The target is a heavy-metal-associated domain from a Marinilactibacillus protein, possibly one part of a longer chain. The site in question runs from a helix through a loop into a β-strand, with a second loop nearby. The binder is a nanobody of 126 residues.

Target sequence: MKQQLTIKGMKCEGCVNNVQQNLASISTVEKVSVDLDNQTADVDSLTGITEEEAQEALAATAYQVTAIQ

Starting nanobody: QVQLQESGGGLVQAGGSLRLSCAASGSISSFLLTGWYRQAPGKEREFVAGIDNRDRTYYADSVKGRFTISRDNAKNTVYLQMNSLKPEDTAVYYCAVREAPYPIKYGGTLEPFYYWGQGTQVTVSS

In silico complex, binder last:
Amino acid sequence: MKQQLTIKGMKCEGCVNNVQQNLASISTVEKVSVDLDNQTADVDSLTGITEEEAQEALAATAYQVTAIQ
Amino acid sequence: QVQLQESGGGLVQAGGSLRLSCAASGSISSFLLTGWYRQAPGKEREFVAGIDNRDRTYYADSVKGRFTISRDNAKNTVYLQMNSLKPEDTAVYYCAVREAPYPIKYGGTLEPFYYWGQGTQVTVSS
């Protein structure tokens, strides 16, 4: 299942790596690709993820999930 | 590194039940996700059910309410109980485990690594 997250607070390439690692640690997530310029992450998952699951994965960070499509 | 052995497949009538087992050579609770996938002839392999390292379970919509995944950590074994079987469930069923992804230093796409079993045939006759 393919979804696009909008993520507030990504400012640099180090932010991209953090977001990728944290989202990819969600057990059902198969792919994560982050676009710094657009402030988005493309996520492919086995069963889909919720905004709550995505925000929980980023809970130790300053990044906020503002939308999921 | 990890070896997976499926068992329990076979021929069953529609409405019947089967229980698949997947025995692992290492600690199965340490994997991020352990699960079952299936591939019917001429179709892509699809996710069926999984159990994660926090004991949360996940099911494809097509099997919810009919299939149950469970894990016995003492035996390093994951089970798939399949009830109310339909001819559409006919496939080769694969056990797979997934590790946490390895760190990368720059952007791109991050994908997990899987270890796969050899598969067991399930055939549901009408």

Residues are numbered sequentially along each chain, not by an antibody convention. Every structure here is a model, and whether a change strengthens, weakens or preserves binding is decided by computation, not experiment.

At the outset, the nanobody's CDR3 lies along the target's helix and strand, while CDR1 and CDR2 meet the loop around target Ser27. Each variant is made from, and compared with, the best design so far, called the parent sequence.

## Positions 103, 105 and 111

For the binder carrying P103V, K105R and E111V, all in CDR3, predicted association with the target is favored over that of the parent sequence. Lys105 bonds to target Asn17 through its backbone, whereas Arg105 hydrogen-bonds to both Asn17 and Gln20, helix amides that suit a guanidinium group. Val111 rests against target Lys31 as the glutamate does, and position 103 stays peripheral, grazing target Ala24 instead of Gln21. The arginine is a plausible contributor, but no change is tested alone. All three are carried forward.

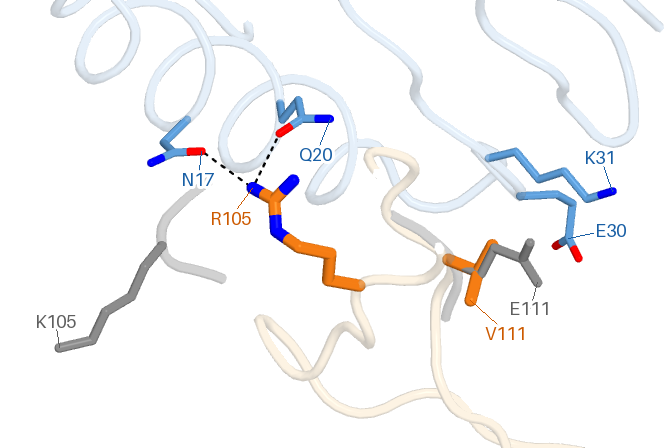
E111V and K105R are shown with target Asn17, Gln20, Glu30 and Lys31; in the close-ups, old side chains are gray, new ones orange and target residues blue. The close-ups each come from a single predicted structure, whose polar contacts are dashed; the text follows the consensus of the predictions, so the two can differ.

## Positions 59, 101 and 108

In terms of predicted binding, Y59N in CDR2 with P101R and G108N in CDR3 is neither a gain nor a loss. Position 59 only brushes target Thr47 either way, and Arg101 finds no lasting partner where proline skims target Ser25. Asn108 keeps the backbone hydrogen bond to target Gln20 and adds a main-chain bond with Val34, while binder Leu32 loses Ser25. These small shifts may offset one another. The parent sequence is retained.

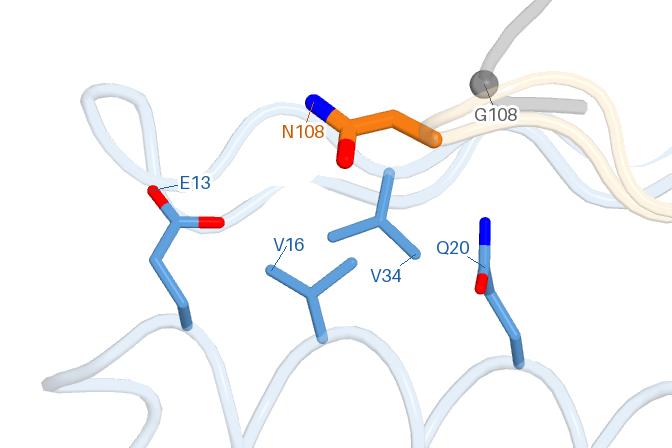
G108N is shown with target Glu13, Val16, Gln20 and Val34.

## Position 112

Modelled binding deteriorates after P112H in CDR3. Proline sits against target Glu30; histidine keeps that contact, reaches Ala24 and hydrogen-bonds to the backbone of Ala24 and Val29. However, binder Arg98 loses its own bond to the Ala24 backbone, binder Arg54 its salt bridge with target Glu56, and binder Leu33 its contact with Ser27. The larger side chain appears to intrude on space that Arg98 uses, and the change is discarded.

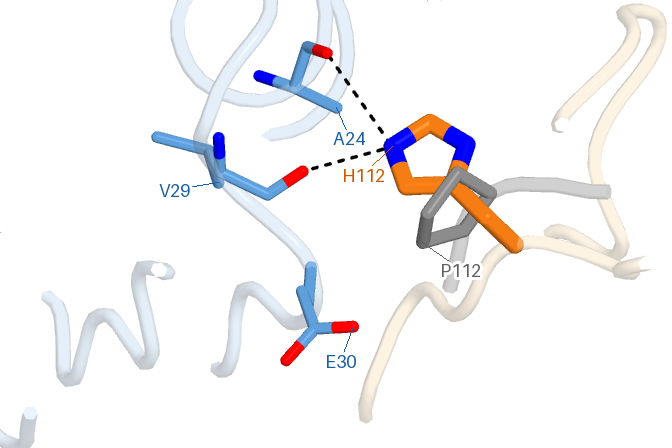
P112H is shown with target Ala24, Val29 and Glu30.

## Positions 109 and 110

With T109W and L110I in CDR3, computed association is disfavored relative to the parent sequence. Thr109 touches target Lys31, while tryptophan spreads over Lys31, Val32, Ser33 and Asp42. Ile110 preserves the main-chain bond with target Val32 and the contact with Gln20, but gives up leucine's contact with Gln21. The indole may gain little by covering such a polar surface, and isoleucine may fit the helix less well; the variant cannot separate the two. Neither is kept.

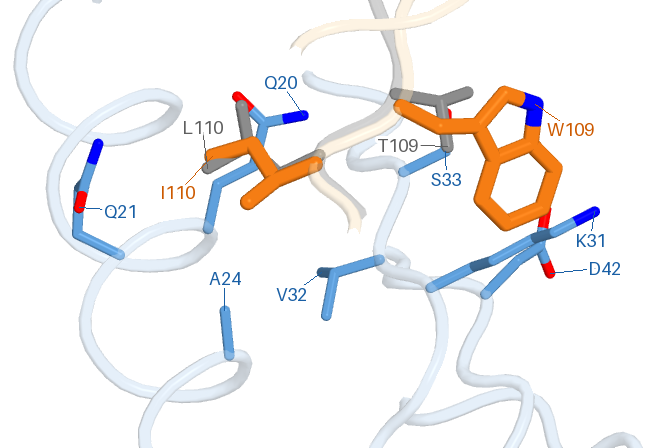
L110I and T109W are shown with target Gln20, Gln21, Ala24, Lys31, Val32, Ser33 and Asp42.

## Positions 58, 110 and 111

The combination of Y58M in CDR2 with L110T and V111I in CDR3 is a predicted step backward. Met58 still leans on target Thr28 but cannot reproduce the tyrosine's hydrogen bond to Ser27. The shorter Thr110 adds a bond to the target's Val32 backbone yet no longer reaches Gln21. Ile111 leaves target Lys31 and only grazes Glu30. Each position gives something up, so the cost cannot be assigned to one, and the parent sequence stands.

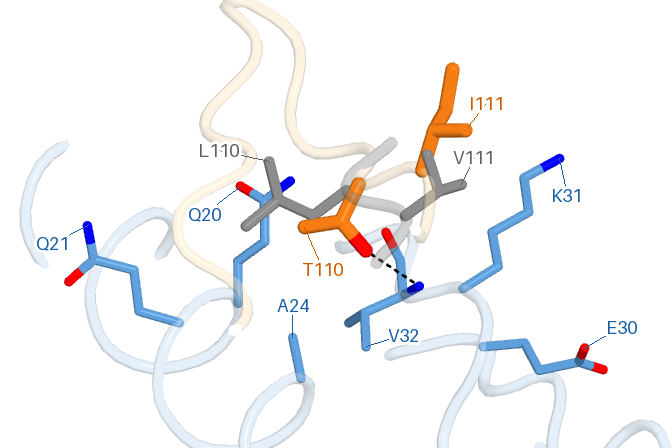
L110T and V111I are shown with target Gln20, Gln21, Ala24, Glu30, Lys31 and Val32.

## Position 114

After Y114K in CDR3, binding is expected to weaken. Tyr114 both lies against target Glu30 and hydrogen-bonds to it. Lysine might seem a natural partner for a glutamate, but it makes no persistent contact with the target. The rigid ring probably holds a donor in place as a flexible chain does not. Tyrosine stays.

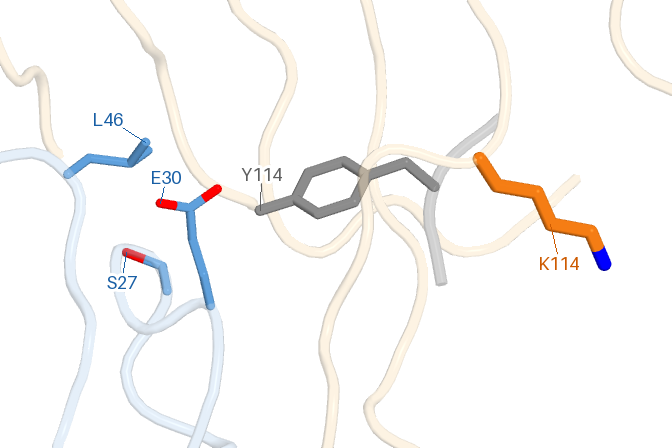
Y114K is shown with target Ser27, Glu30 and Leu46.

## Positions 52, 108 and 110

For the binder carrying D52S in CDR2 with G108H and L110I in CDR3, predicted association is on par with that of the parent sequence. Ser52 loses the aspartate's hydrogen bond to target Ser27, and binder Tyr58 loses its bond there too. His108 meets target Glu13, Val16 and Val34, hydrogen-bonding to Glu13 and to the Val34 backbone. Ile110 trades contact with target Gln21 for contact with Val32. Gains at one end of the site may balance losses at the other, and none of the changes is adopted.

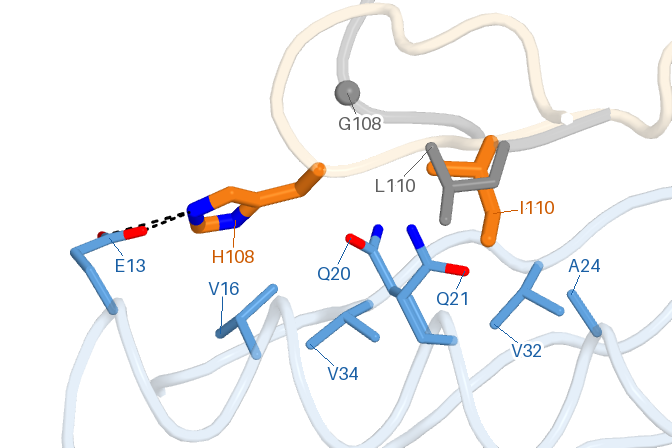
G108H and L110I are shown with target Glu13, Val16, Gln20, Gln21, Ala24, Val32 and Val34.

## An acid at position 58

In terms of computed binding, Y58E is a setback. In the parent sequence, this CDR2 tyrosine lies against target Thr28 and hydrogen-bonds to Ser27. Glutamate replaces a broad ring with a flexible, charged chain, but the variant cannot be placed reliably on the target, so its contacts are unknown and any explanation is tentative. It is set aside.

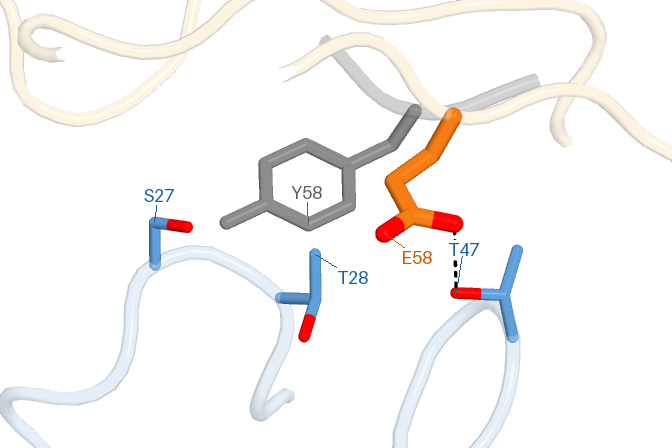
Y58E is shown with target Ser27, Thr28 and Thr47.

## An amide at position 58

Predicted binding declines after Y58N. Asparagine is neutral and can form hydrogen bonds, but is much shorter than tyrosine, and again no trustworthy model of the complex emerges. Together with the glutamate and methionine variants, this suggests that the ring's size and shape matter beside target Ser27 and Thr28. Tyr58 is retained.

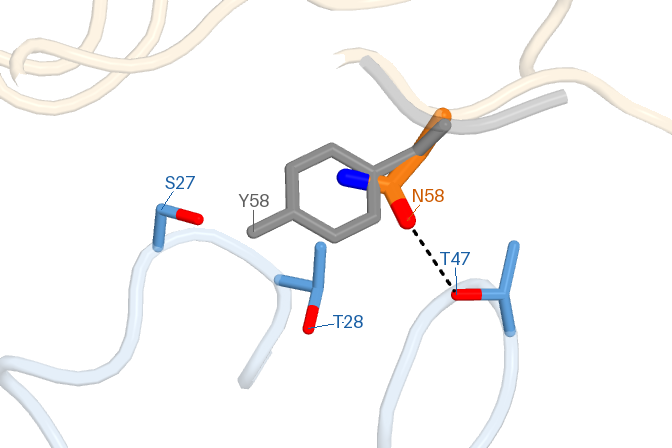
Y58N is shown with target Ser27, Thr28 and Thr47.

## Position 103

With V103N in CDR3, modelled association matches that of the parent sequence. Either side chain makes only glancing contact with target Ala24, which probably explains the indifference to polarity. Elsewhere, binder Tyr58 loses its hydrogen bond to Ser27 without evident cost, hinting that this bond is not the tyrosine's whole contribution. Valine stays.

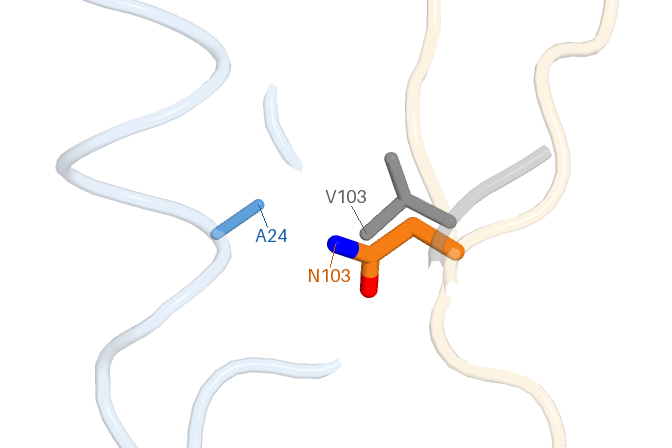
V103N is shown with target Ala24.

## Position 101

On its own, P101R brings neither a gain nor a loss in predicted binding. Proline scarcely reaches target Ser25, and arginine settles on no target residue. As in the earlier variant containing this change, the position seems to lie outside the working interface. The parent sequence is unchanged.

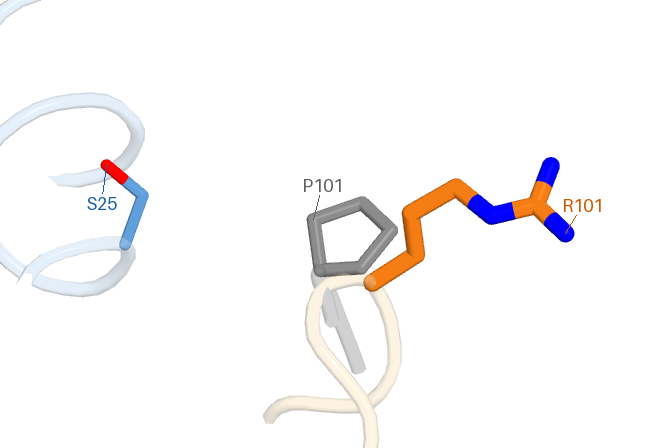
P101R is shown with target Ser25.

## A methyl group at position 112

Computed binding improves after P112A. Alanine keeps the contact with target Glu30 and adds a main-chain hydrogen bond with it. Proline has no backbone NH to donate, so alanine probably extends CDR3's pairing with the target strand while avoiding the crowding seen with histidine. Although binder Leu33 and Asp52 sit less closely against target Ser27, this variant becomes the parent sequence.

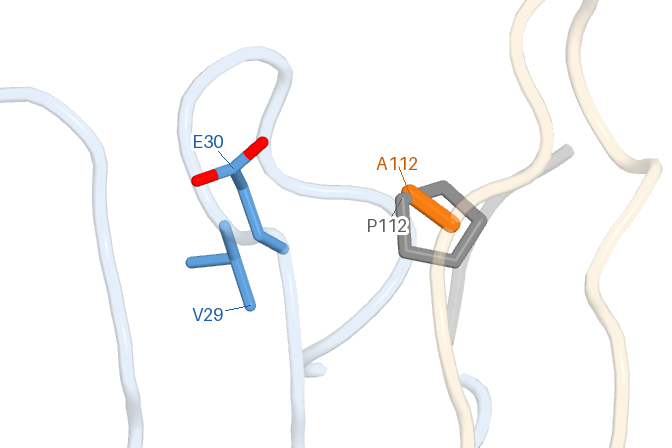
P112A is shown with target Val29 and Glu30.

## Position 109

For the binder carrying T109Y, predicted association is less favorable than for the parent sequence. Thr109 now rests on target Ser33; tyrosine covers both Ser33 and Lys31, and binder Gly108 gains a backbone bond to Ser33. The contacts alone do not explain the decline. As in the tryptophan variant, a large ring may suit this strand-like stretch less well than β-branched threonine, which is kept.

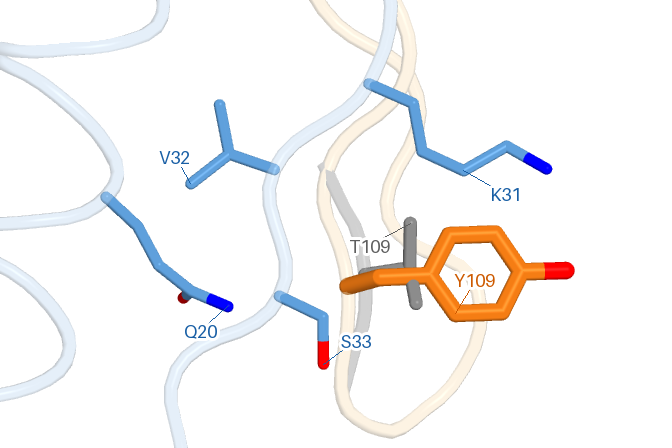
T109Y is shown with target Gln20, Lys31, Val32 and Ser33.

## Position 110

In terms of predicted binding, L110K is a large step backward. Lysine retains leucine's contacts with target Gln20 and Gln21 and the main-chain bond with Val32. However, binder Arg105 loses its hydrogen bond to Gln20, and binder Arg98 its bond to the target's Ile26 backbone. A likely reason is that a charge is costly to bury between helix and strand, and unsettles neighboring bonds. Leucine remains.

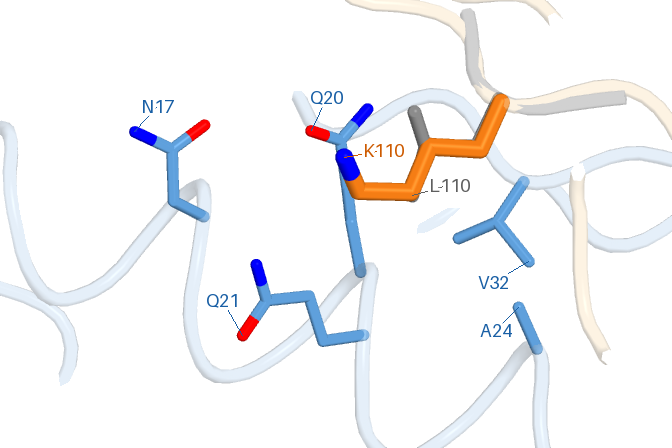
L110K is shown with target Asn17, Gln20, Gln21, Ala24 and Val32.

## Positions 100 and 102

Modelled binding improves after A100Q and Y102G in CDR3. Neither position has a stable target contact before or after, although binder Asp52 regains close contact with target Ser27. The contacts offer little explanation; glycine's flexibility might help the loop settle, but neither change is isolated. Both are carried forward.

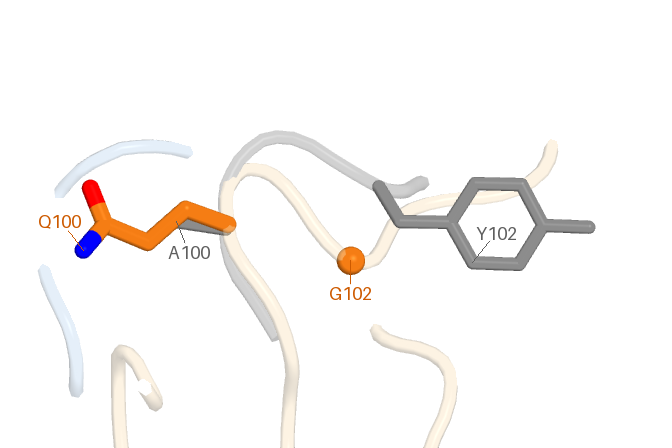
A100Q and Y102G are shown, with no target residue close enough to be drawn.

## A base at position 112

With A112K, computed association is strongly disfavored relative to the parent sequence. Lysine keeps the main-chain bond with target Glu30, reaches Ala24 and Val29, and hydrogen-bonds to the backbone of Ala24, Ile26 and Val29. Binder Arg98 already serves this stretch of backbone, so a second positive charge probably brings crowding and repulsion. As with histidine, extra hydrogen bonds do not appear to pay for the bulk. Alanine stays.

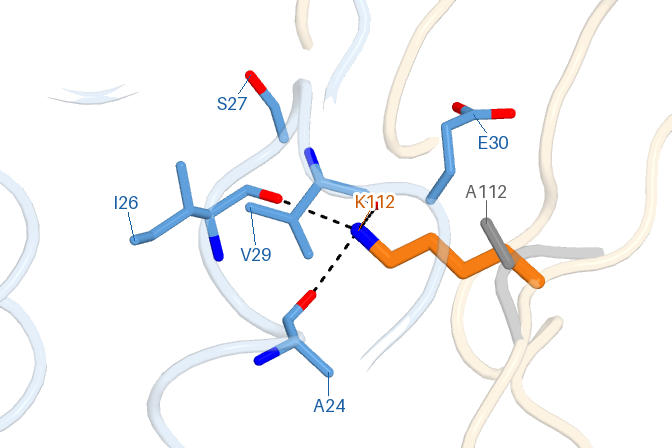
A112K is shown with target Ala24, Ile26, Ser27, Val29 and Glu30.

## The resulting design

The best design overall carries A100Q, Y102G, P103V, K105R, E111V and P112A. Its interface is modelled with confidence, and it is predicted to bind far better than the starting nanobody.

Final sequence: QVQLQESGGGLVQAGGSLRLSCAASGSISSFLLTGWYRQAPGKEREFVAGIDNRDRTYYADSVKGRFTISRDNAKNTVYLQMNSLKPEDTAVYYCAVREQPGVIRYGGTLVAFYYWGQGTQVTVSS

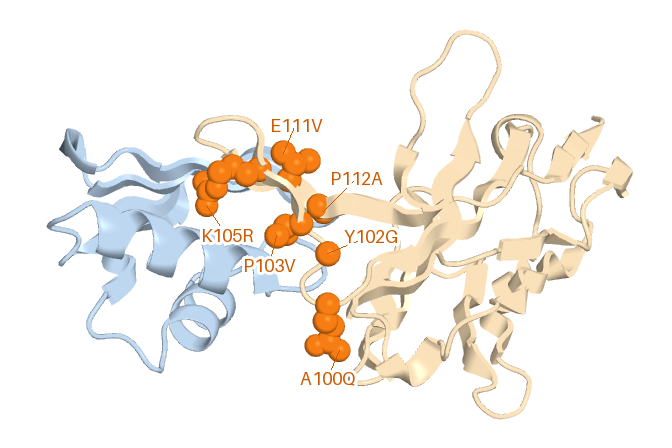
The whole final complex is shown with the target pale blue, the binder pale orange and side chains that differ from the start as orange spheres.

## What the target wants

The predictions favor a CDR3 that pairs backbone to backbone with the target strand, through binder Leu110 at Val32 and Ala112 at Glu30. Position 110 does best with a nonpolar side chain, and 112 with a small one that leaves the backbone NH free. Between them and alongside, compact Val111 and Thr109 rest on target Lys31 and Ser33.

Around this core, the favored design uses Arg98 to bond to the target backbone between Ala24 and Val29, and Arg105 to reach Gln20. It keeps Tyr114 at target Glu30, and Tyr58 with Asp52 at the Ser27 loop, while framework Tyr37 and Phe47 cover target Leu46. Binder positions 101 and 103 appear tolerant, and 108 accepts larger residues in the combinations tried.

The predictions argue against lysine at 110, bulky side chains at 112, aromatic rings at 109 and replacement of the tyrosines at 58 and 114, even where a change adds contacts or offers a complementary charge.